The starting design is a 64-residue minibinder with three helices, set against a MaoC domain-containing protein dehydratase from Salinisphaera.

The target sequence is: MIAFDDLMPGQVVVLGPTGASRDEVLAFARAYDPQPFHLSDEAASQTYFGRLSASGWHTGALMLDLLINNPDWPLACRGCHEIRDLRWRAPVYPDDRLSARVTVIDCDVPEAQGAGRVTLDLLLSNQDDATVAQMTAVLAVARRI

The binder starts as: GEEEEYQEEAMREIREYYENPEYRGTAGALFLRDLYERYQESDDEQVKRKIALMGSMLLAMLRS

Helix 3 makes most of the contact, laying Leu53, Met54, Met57, Leu58 and Met61 along a largely nonpolar surface that includes the target's Leu64, Ile68 and Ile83. Helix 2 brings Leu30, Phe31 and Asp34 around the target's Tyr32, while helix 1 reaches the target's Arg78 with Glu3 and Tyr6. All structures and binding outcomes here come from computation, not experiment. Each round mutates the working design, meaning the best so far.

The first round changes Tyr6 to Asn and Ala27 to Lys. In simulations, this variant is predicted to bind far less favorably than the starting design. It has no reliable placement, so only the old contacts can guide us. Tyr6 lies against the target's Arg78 and Ala140, offering a broad face that Asn lacks. Lys27 might pair with the target's nearby Asp33, but no benefit shows.

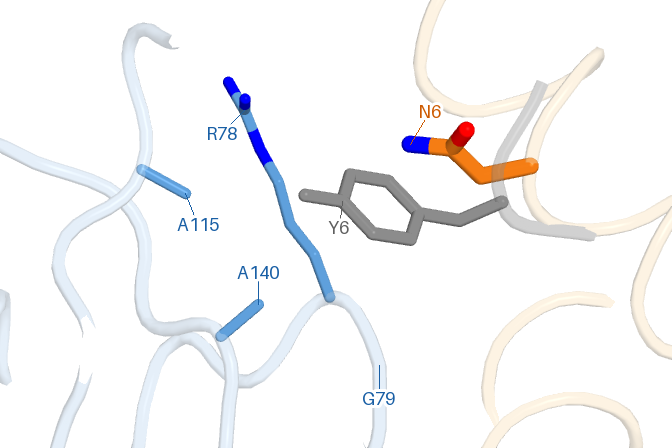
Tyr6 to Asn, overlaid on the earlier pose near the target's Arg78 and Ala140, with the old side chain gray, the new one orange and target residues blue. These views use one predicted model apiece and draw its polar contacts as dashes; the text follows the consensus of the predictions, so the two can differ.

Next come Ala27 to Pro, Leu53 to Phe and Met61 to Leu. Honestly, the mutant looks like a large step backward in the prediction, with its position left uncertain. Leu53 normally fits against the target's Ile68, Cys77 and Gly79, where a ring may be too bulky. Met61 reaches the target's Leu64, Ile83, Leu86 and Trp88, a fit that shorter, branched Leu may not reproduce.

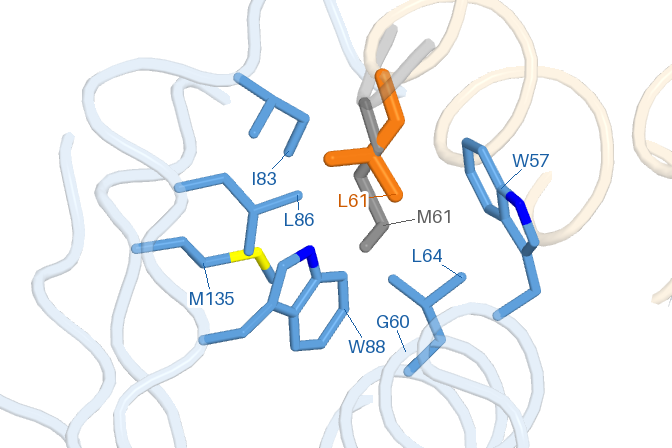
Met61 to Leu among the target's Leu64, Ile83, Leu86 and Trp88.

Once Glu2 to Gln, Phe31 to Asp and Met61 to Trp are introduced, the predicted interaction weakens sharply. No dependable complex emerges. Glu2 only grazes the target's Arg78, so I suspect the other two. Asp31 puts a charge where Phe meets the target's Phe28, Tyr32 and Ala61, and Trp61 asks a methionine's pocket to take a rigid double ring.

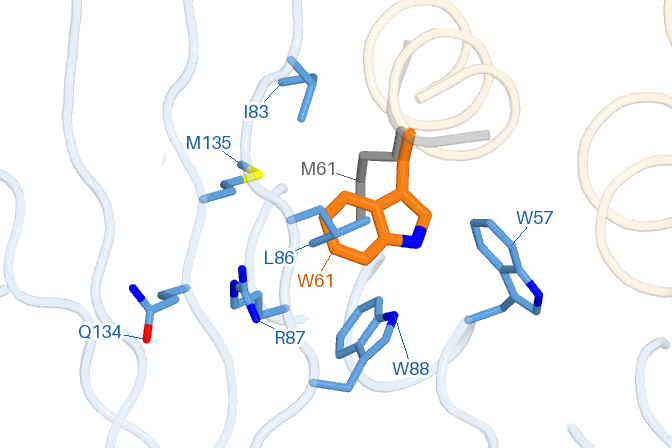
Met61 to Trp, overlaid on the earlier pose near the target's Ile83, Leu86 and Trp88.

With Leu30 to Ile and Asp34 to Glu, the simulated complex is less favorable than the working design. Both new residues still touch the target's Tyr32, but the hydrogen bond from position 34 is gone. The extra methylene of Glu may misplace the carboxylate, though Ile, a poorer helix former than Leu, could contribute too.

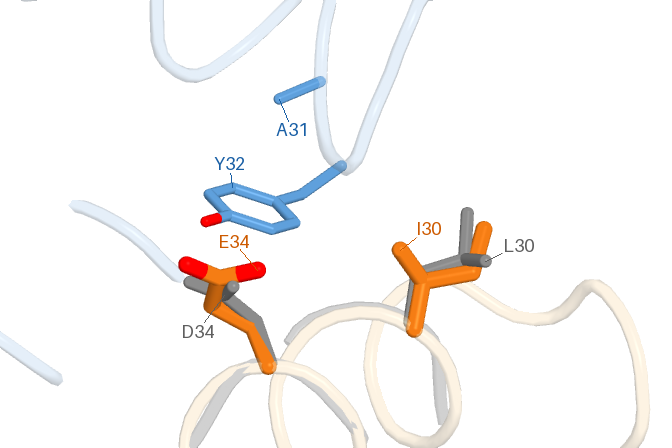
Leu30 to Ile and Asp34 to Glu beside the target's Ala31 and Tyr32.

Changing Met54 to Lys and Leu62 to Ala looks, computationally, like a wash. Lys54 gives up methionine's contacts with the target's Leu64 and Ile68, touches its Ala61 and forms a salt bridge with its Asp65, plausibly an even trade. Ala62 still reaches the target's Trp57, which the binder's Phe31 now meets too. Neither mutation is kept.

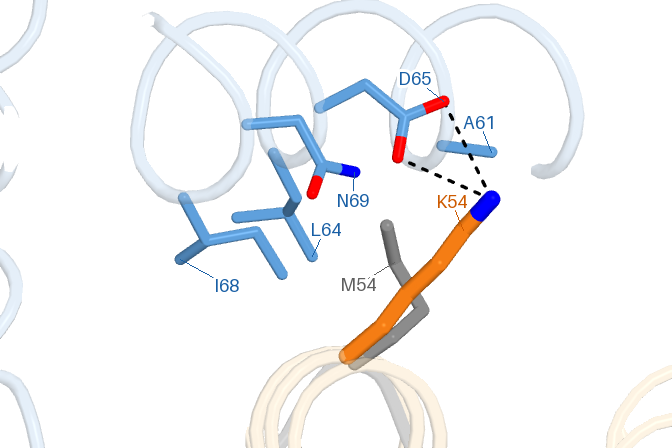
Met54 to Lys near the target's Ala61, Leu64, Asp65 and Ile68.

When Tyr6 to Leu and Asp34 to Tyr go in, the modelled interaction falls off steeply. The binder finds no convincing position. Leu6 is hydrophobic but offers no flat ring to the target's Arg78, and Tyr34 replaces a compact hydrogen-bond partner of the target's Tyr32 with something much larger. Either could be responsible.

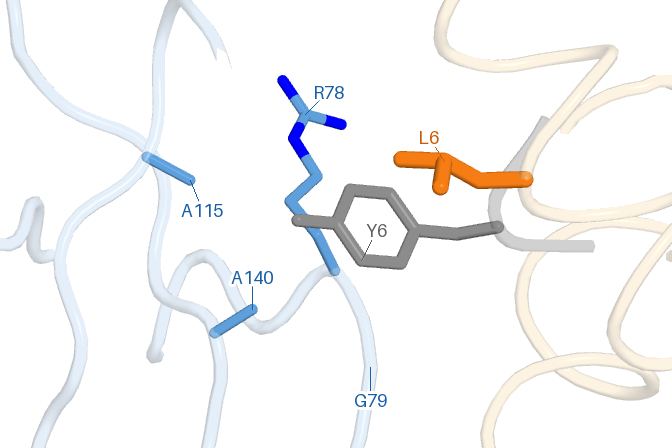
Tyr6 to Leu beside the target's Arg78, Ala115 and Ala140.

The next round combines Lys50 to Thr, Met61 to Tyr and Ser64 to Trp. Simulated binding is much less favorable, and the pose cannot be trusted. Lys50 has only glancing contact with the target's Ile68 and Asn69. The other mutations add large rings at positions that both touch the target's Ile83, so crowding is a reasonable guess.

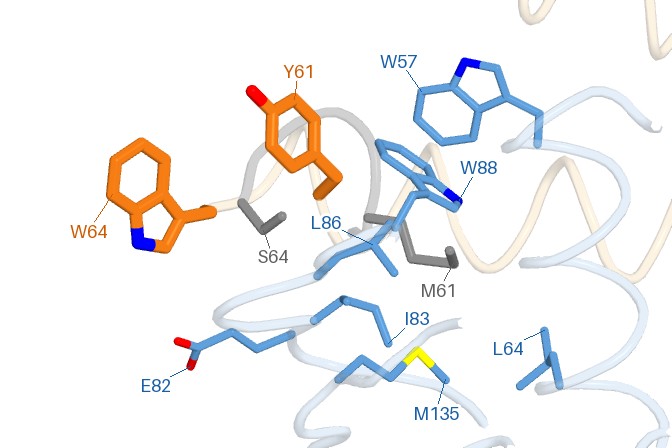
Met61 to Tyr and Ser64 to Trp around the target's Ile83, Leu86 and Trp88.

Now Glu3 to Asp is paired with Leu62 to Ala. This mutant looks like an improvement in the prediction and becomes the working design. Asp3 keeps the salt bridge to the target's Arg78 with less packing, and Ala62 still touches the target's Trp57. Along helix 3, Ser56 gains a hydrogen bond to the target's Cys80 backbone, Met57 reaches its Ile68, and Ala60 meets its Glu82. Perhaps the smaller residue at 62 lets the helix settle, but Ala62 also appeared in a neutral pair, so I can't credit it alone.

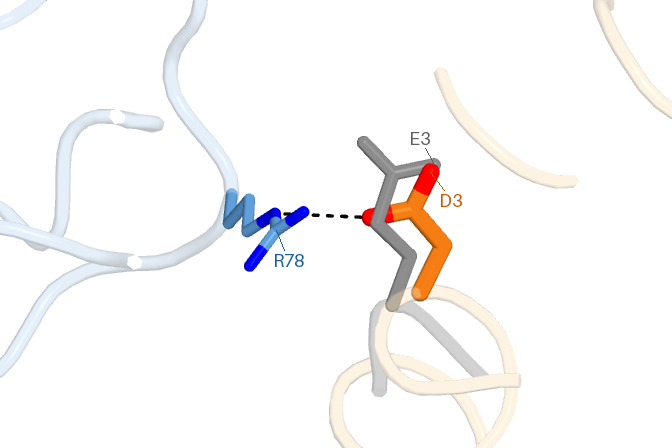
Glu3 to Asp beside the target's Arg78.

Once Tyr6 to Gln, Leu53 to Trp and Met57 to Leu are added, the predicted interaction weakens drastically. There is no credible pose to inspect. Position 6 again loses its ring, and Trp53 may be too large to sit by the target's Gly79. Leu57 also introduces a branch where flexible Met fits among the target's Leu64, Ile68, Cys80 and Leu139.

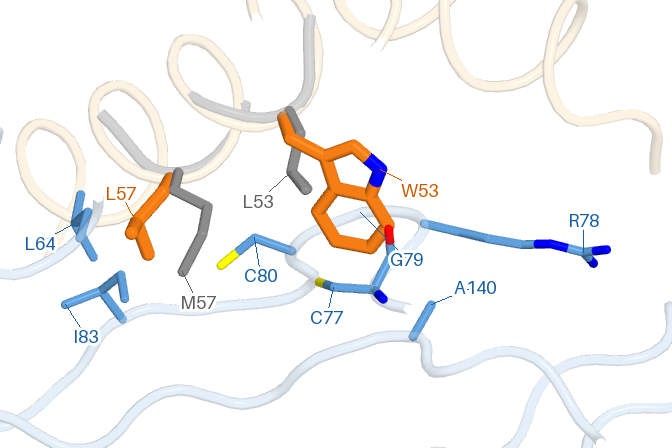
Met57 to Leu and Leu53 to Trp, overlaid on the earlier pose near the target's Leu64, Cys77, Gly79 and Cys80.

The variant with Ala27 to Phe, Asp34 to Leu and Leu53 to Ile is computed to bind far less favorably than the working design. Phe27 leaves the target's Asp33 for an aromatic cluster of Phe28, Tyr32 and Trp57. However, Leu34 cannot hydrogen-bond to that Tyr32, and Ile53 shifts from the target's Gly79 to its Arg78. The binder's Leu30, Phe31 and Leu58 also lose contacts, suggesting that the new ring comes with a poorer overall fit.

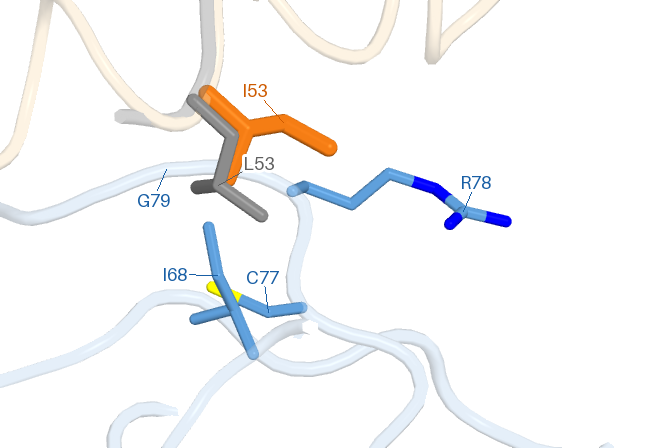
Leu53 to Ile against the target's Ile68, Cys77, Arg78 and Gly79.

Phe31 to Met, Met54 to Lys and Leu58 to Met together look like a wash in the model. Met31 holds the target's Phe28, Tyr32 and Trp57 but loses its Ala61. Lys54 again pairs with the target's Asp65, this time retaining Ile68, and Met58 keeps the target's Trp57. Both 54 and 58 let go of the target's Leu64, which may offset the salt bridge. The working design stays.

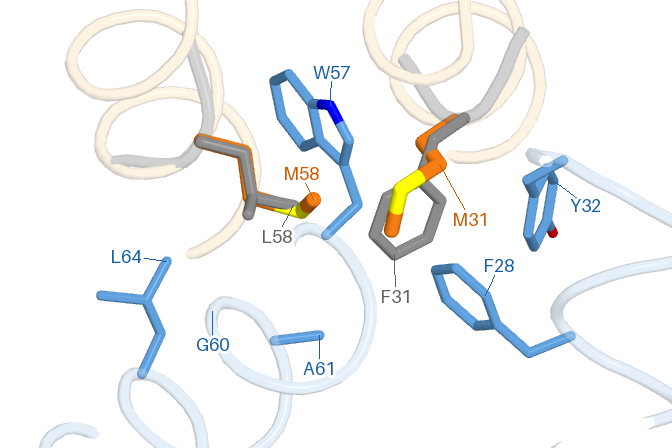
Phe31 to Met and Leu58 to Met near the target's Phe28, Tyr32, Trp57 and Leu64.

With Asp34 to Asn, Met54 to Tyr and Ser64 to Asp in place, the computed interaction weakens greatly. The local contacts don't explain it. Asn34 keeps the hydrogen bond to the target's Tyr32, Tyr54 adds one to its Ala61 backbone, and Asp64 bonds to its backbone at Asp85 and Leu86. Elsewhere, though, Ser56 loses its bond to the target's Cys80, and the binder's Ala60 and Met61 lose contacts, so helix 3 may be displaced.

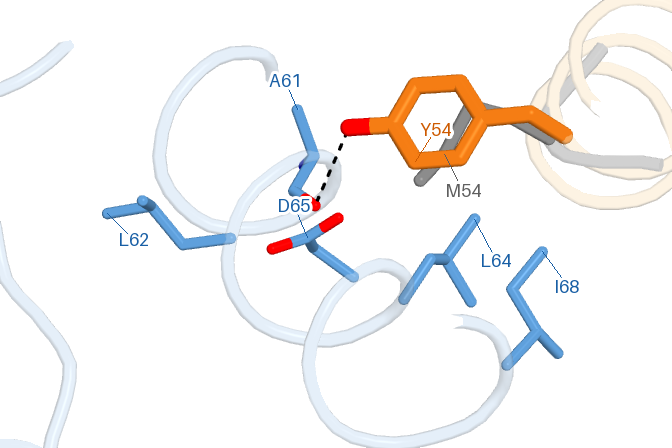
Met54 to Tyr beside the target's Ala61, Leu64, Asp65 and Ile68.

Next are Asp3 to Gly, Phe31 to Tyr and Ser56 to Glu. Predicted binding is far less favorable, and the placement is left unresolved. Gly3 removes the salt bridge to the target's Arg78 and may loosen helix 1. Tyr31 brings a hydroxyl into the target's aromatic cluster, and Glu56 is probably a poor substitute for a small hydroxyl bonded to the target's Cys80 backbone.

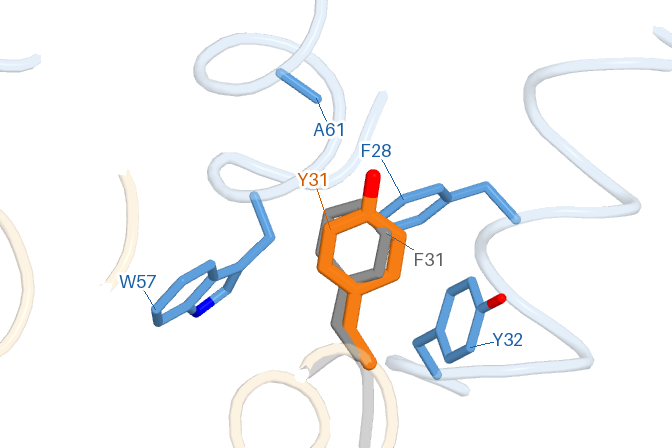
Phe31 to Tyr, overlaid on the earlier pose among the target's Phe28, Tyr32, Trp57 and Ala61.

Honestly, Ala27 to Pro with Ala60 to Pro looks like a big step backward for predicted binding. Pro27 keeps alanine's contacts with the target's Asp33 and Trp57. Pro60 stays on the target's Ile83 but trades its Glu82 for Cys80, while Ser56 loses its hydrogen bond and Leu53 leaves the target's Gly79. Proline lacks the amide hydrogen a helix needs, so distortion of helix 3 is my leading guess.

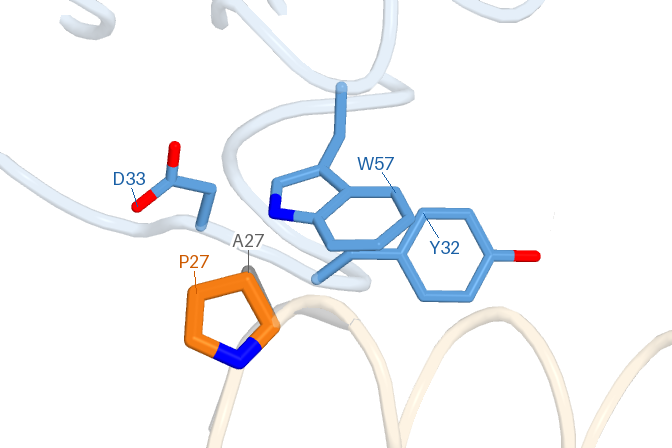
Ala27 to Pro near the target's Tyr32, Asp33 and Trp57.

Once Arg38 to Ile and Met61 to Ile are introduced, the modelled interaction weakens. Position 38 loses only a marginal touch on the target's Tyr32. In the working design, Met61 reaches the target's Trp57, Gly60, Ile83, Trp88 and Met135. Ile61 retains only Ile83 of these and lies against the target's Leu64 and Leu86, apparently lacking the reach. Ser56 also loses its hydrogen bond.

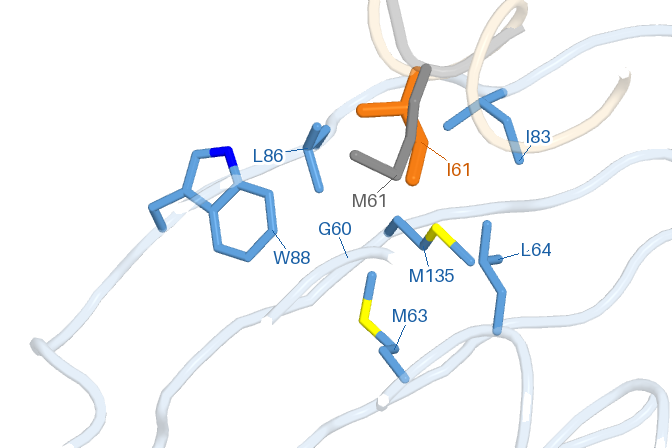
Met61 to Ile among the target's Leu64, Ile83, Leu86, Trp88 and Met135.

The variant with Asp3 to Ala, Phe31 to Met and Arg49 to Tyr is predicted to bind more favorably, and it takes over as the working design. Ala3 touches the target's Arg78 without a salt bridge, and Met31 keeps the aromatic cluster but not the target's Ala61. Where Arg49 had no consistent contact, Tyr49 hydrogen-bonds to the target's Cys77 backbone. Glu2 and Lys50 gain bonds to the target's backbone at Ala115 and Ile68, respectively. These bonds may outweigh lost contacts, including Met61's with the target's Trp88, though no mutation is isolated.

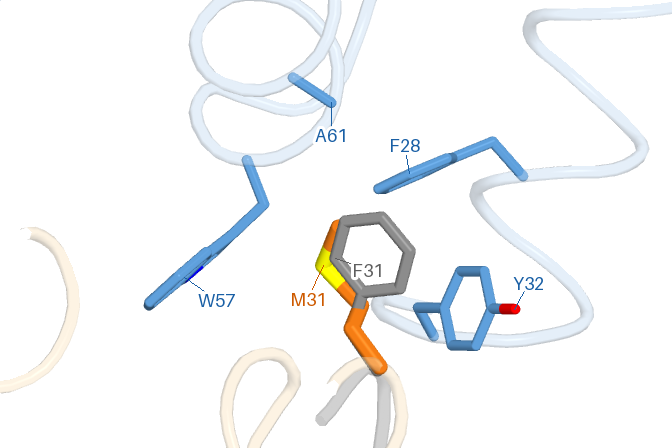
Phe31 to Met among the target's Phe28, Tyr32, Trp57 and Ala61.

Ala27 to Pro with Leu30 to Lys looks like a wash in the prediction, and neither is kept. Pro27 adds the target's Asp33 to its contacts with Tyr32 and Trp57. Lys30 still lies along that Tyr32 and hydrogen-bonds to its backbone, while Met61 slips off the target's Trp57. Proline thus seems tolerable at 27, which points toward its companion mutations in the earlier losses.

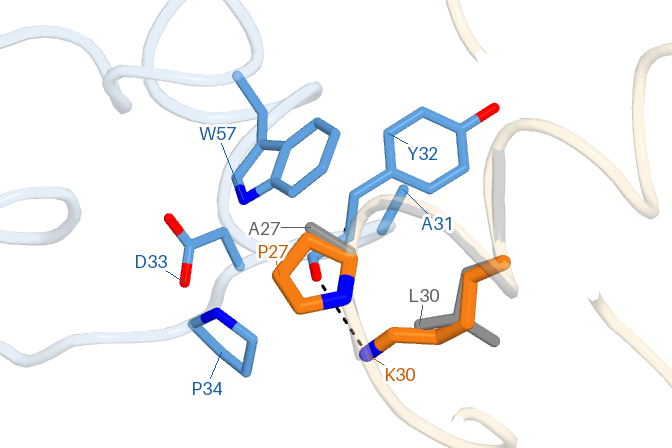
Ala27 to Pro and Leu30 to Lys near the target's Tyr32, Asp33 and Trp57.

The best design overall carries Glu3 to Ala, Phe31 to Met, Arg49 to Tyr and Leu62 to Ala. It is predicted to bind better than the start, with a confidently modelled interface.

Its sequence is: GEAEEYQEEAMREIREYYENPEYRGTAGALMLRDLYERYQESDDEQVKYKIALMGSMLLAMARS

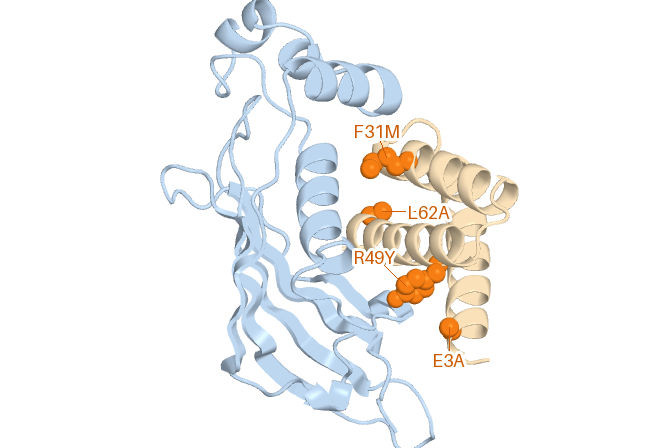
The whole final complex, with the target pale blue, the binder pale orange and side chains that differ from the start as orange spheres.

For this target, the predictions favor a nonpolar face on helix 3, with Leu53 by the target's Ile68 and Gly79, and flexible methionines at 57 and 61 around its Leu64. Position 54 can apparently be Met, or Lys paired with the target's Asp65, and Ala suffices at 62. Hydrogen bonds from Tyr49, Lys50 and Ser56 to the target's backbone accompany the best result.

On helix 2, the predictions favor Phe or Met at 31 against the target's aromatic cluster, and Asp34 bonded to its Tyr32. On helix 1, they favor Tyr6 against the target's Arg78, while position 3 need not be acidic in a design where Glu2 supplies the salt bridge. The changes to avoid are rings at 53, rings or branched side chains at 61, polar groups at 31, proline within helix 3, and replacing Tyr6 or Asp34. All were tried alongside other mutations, so each warning is an inference from how those combinations fared.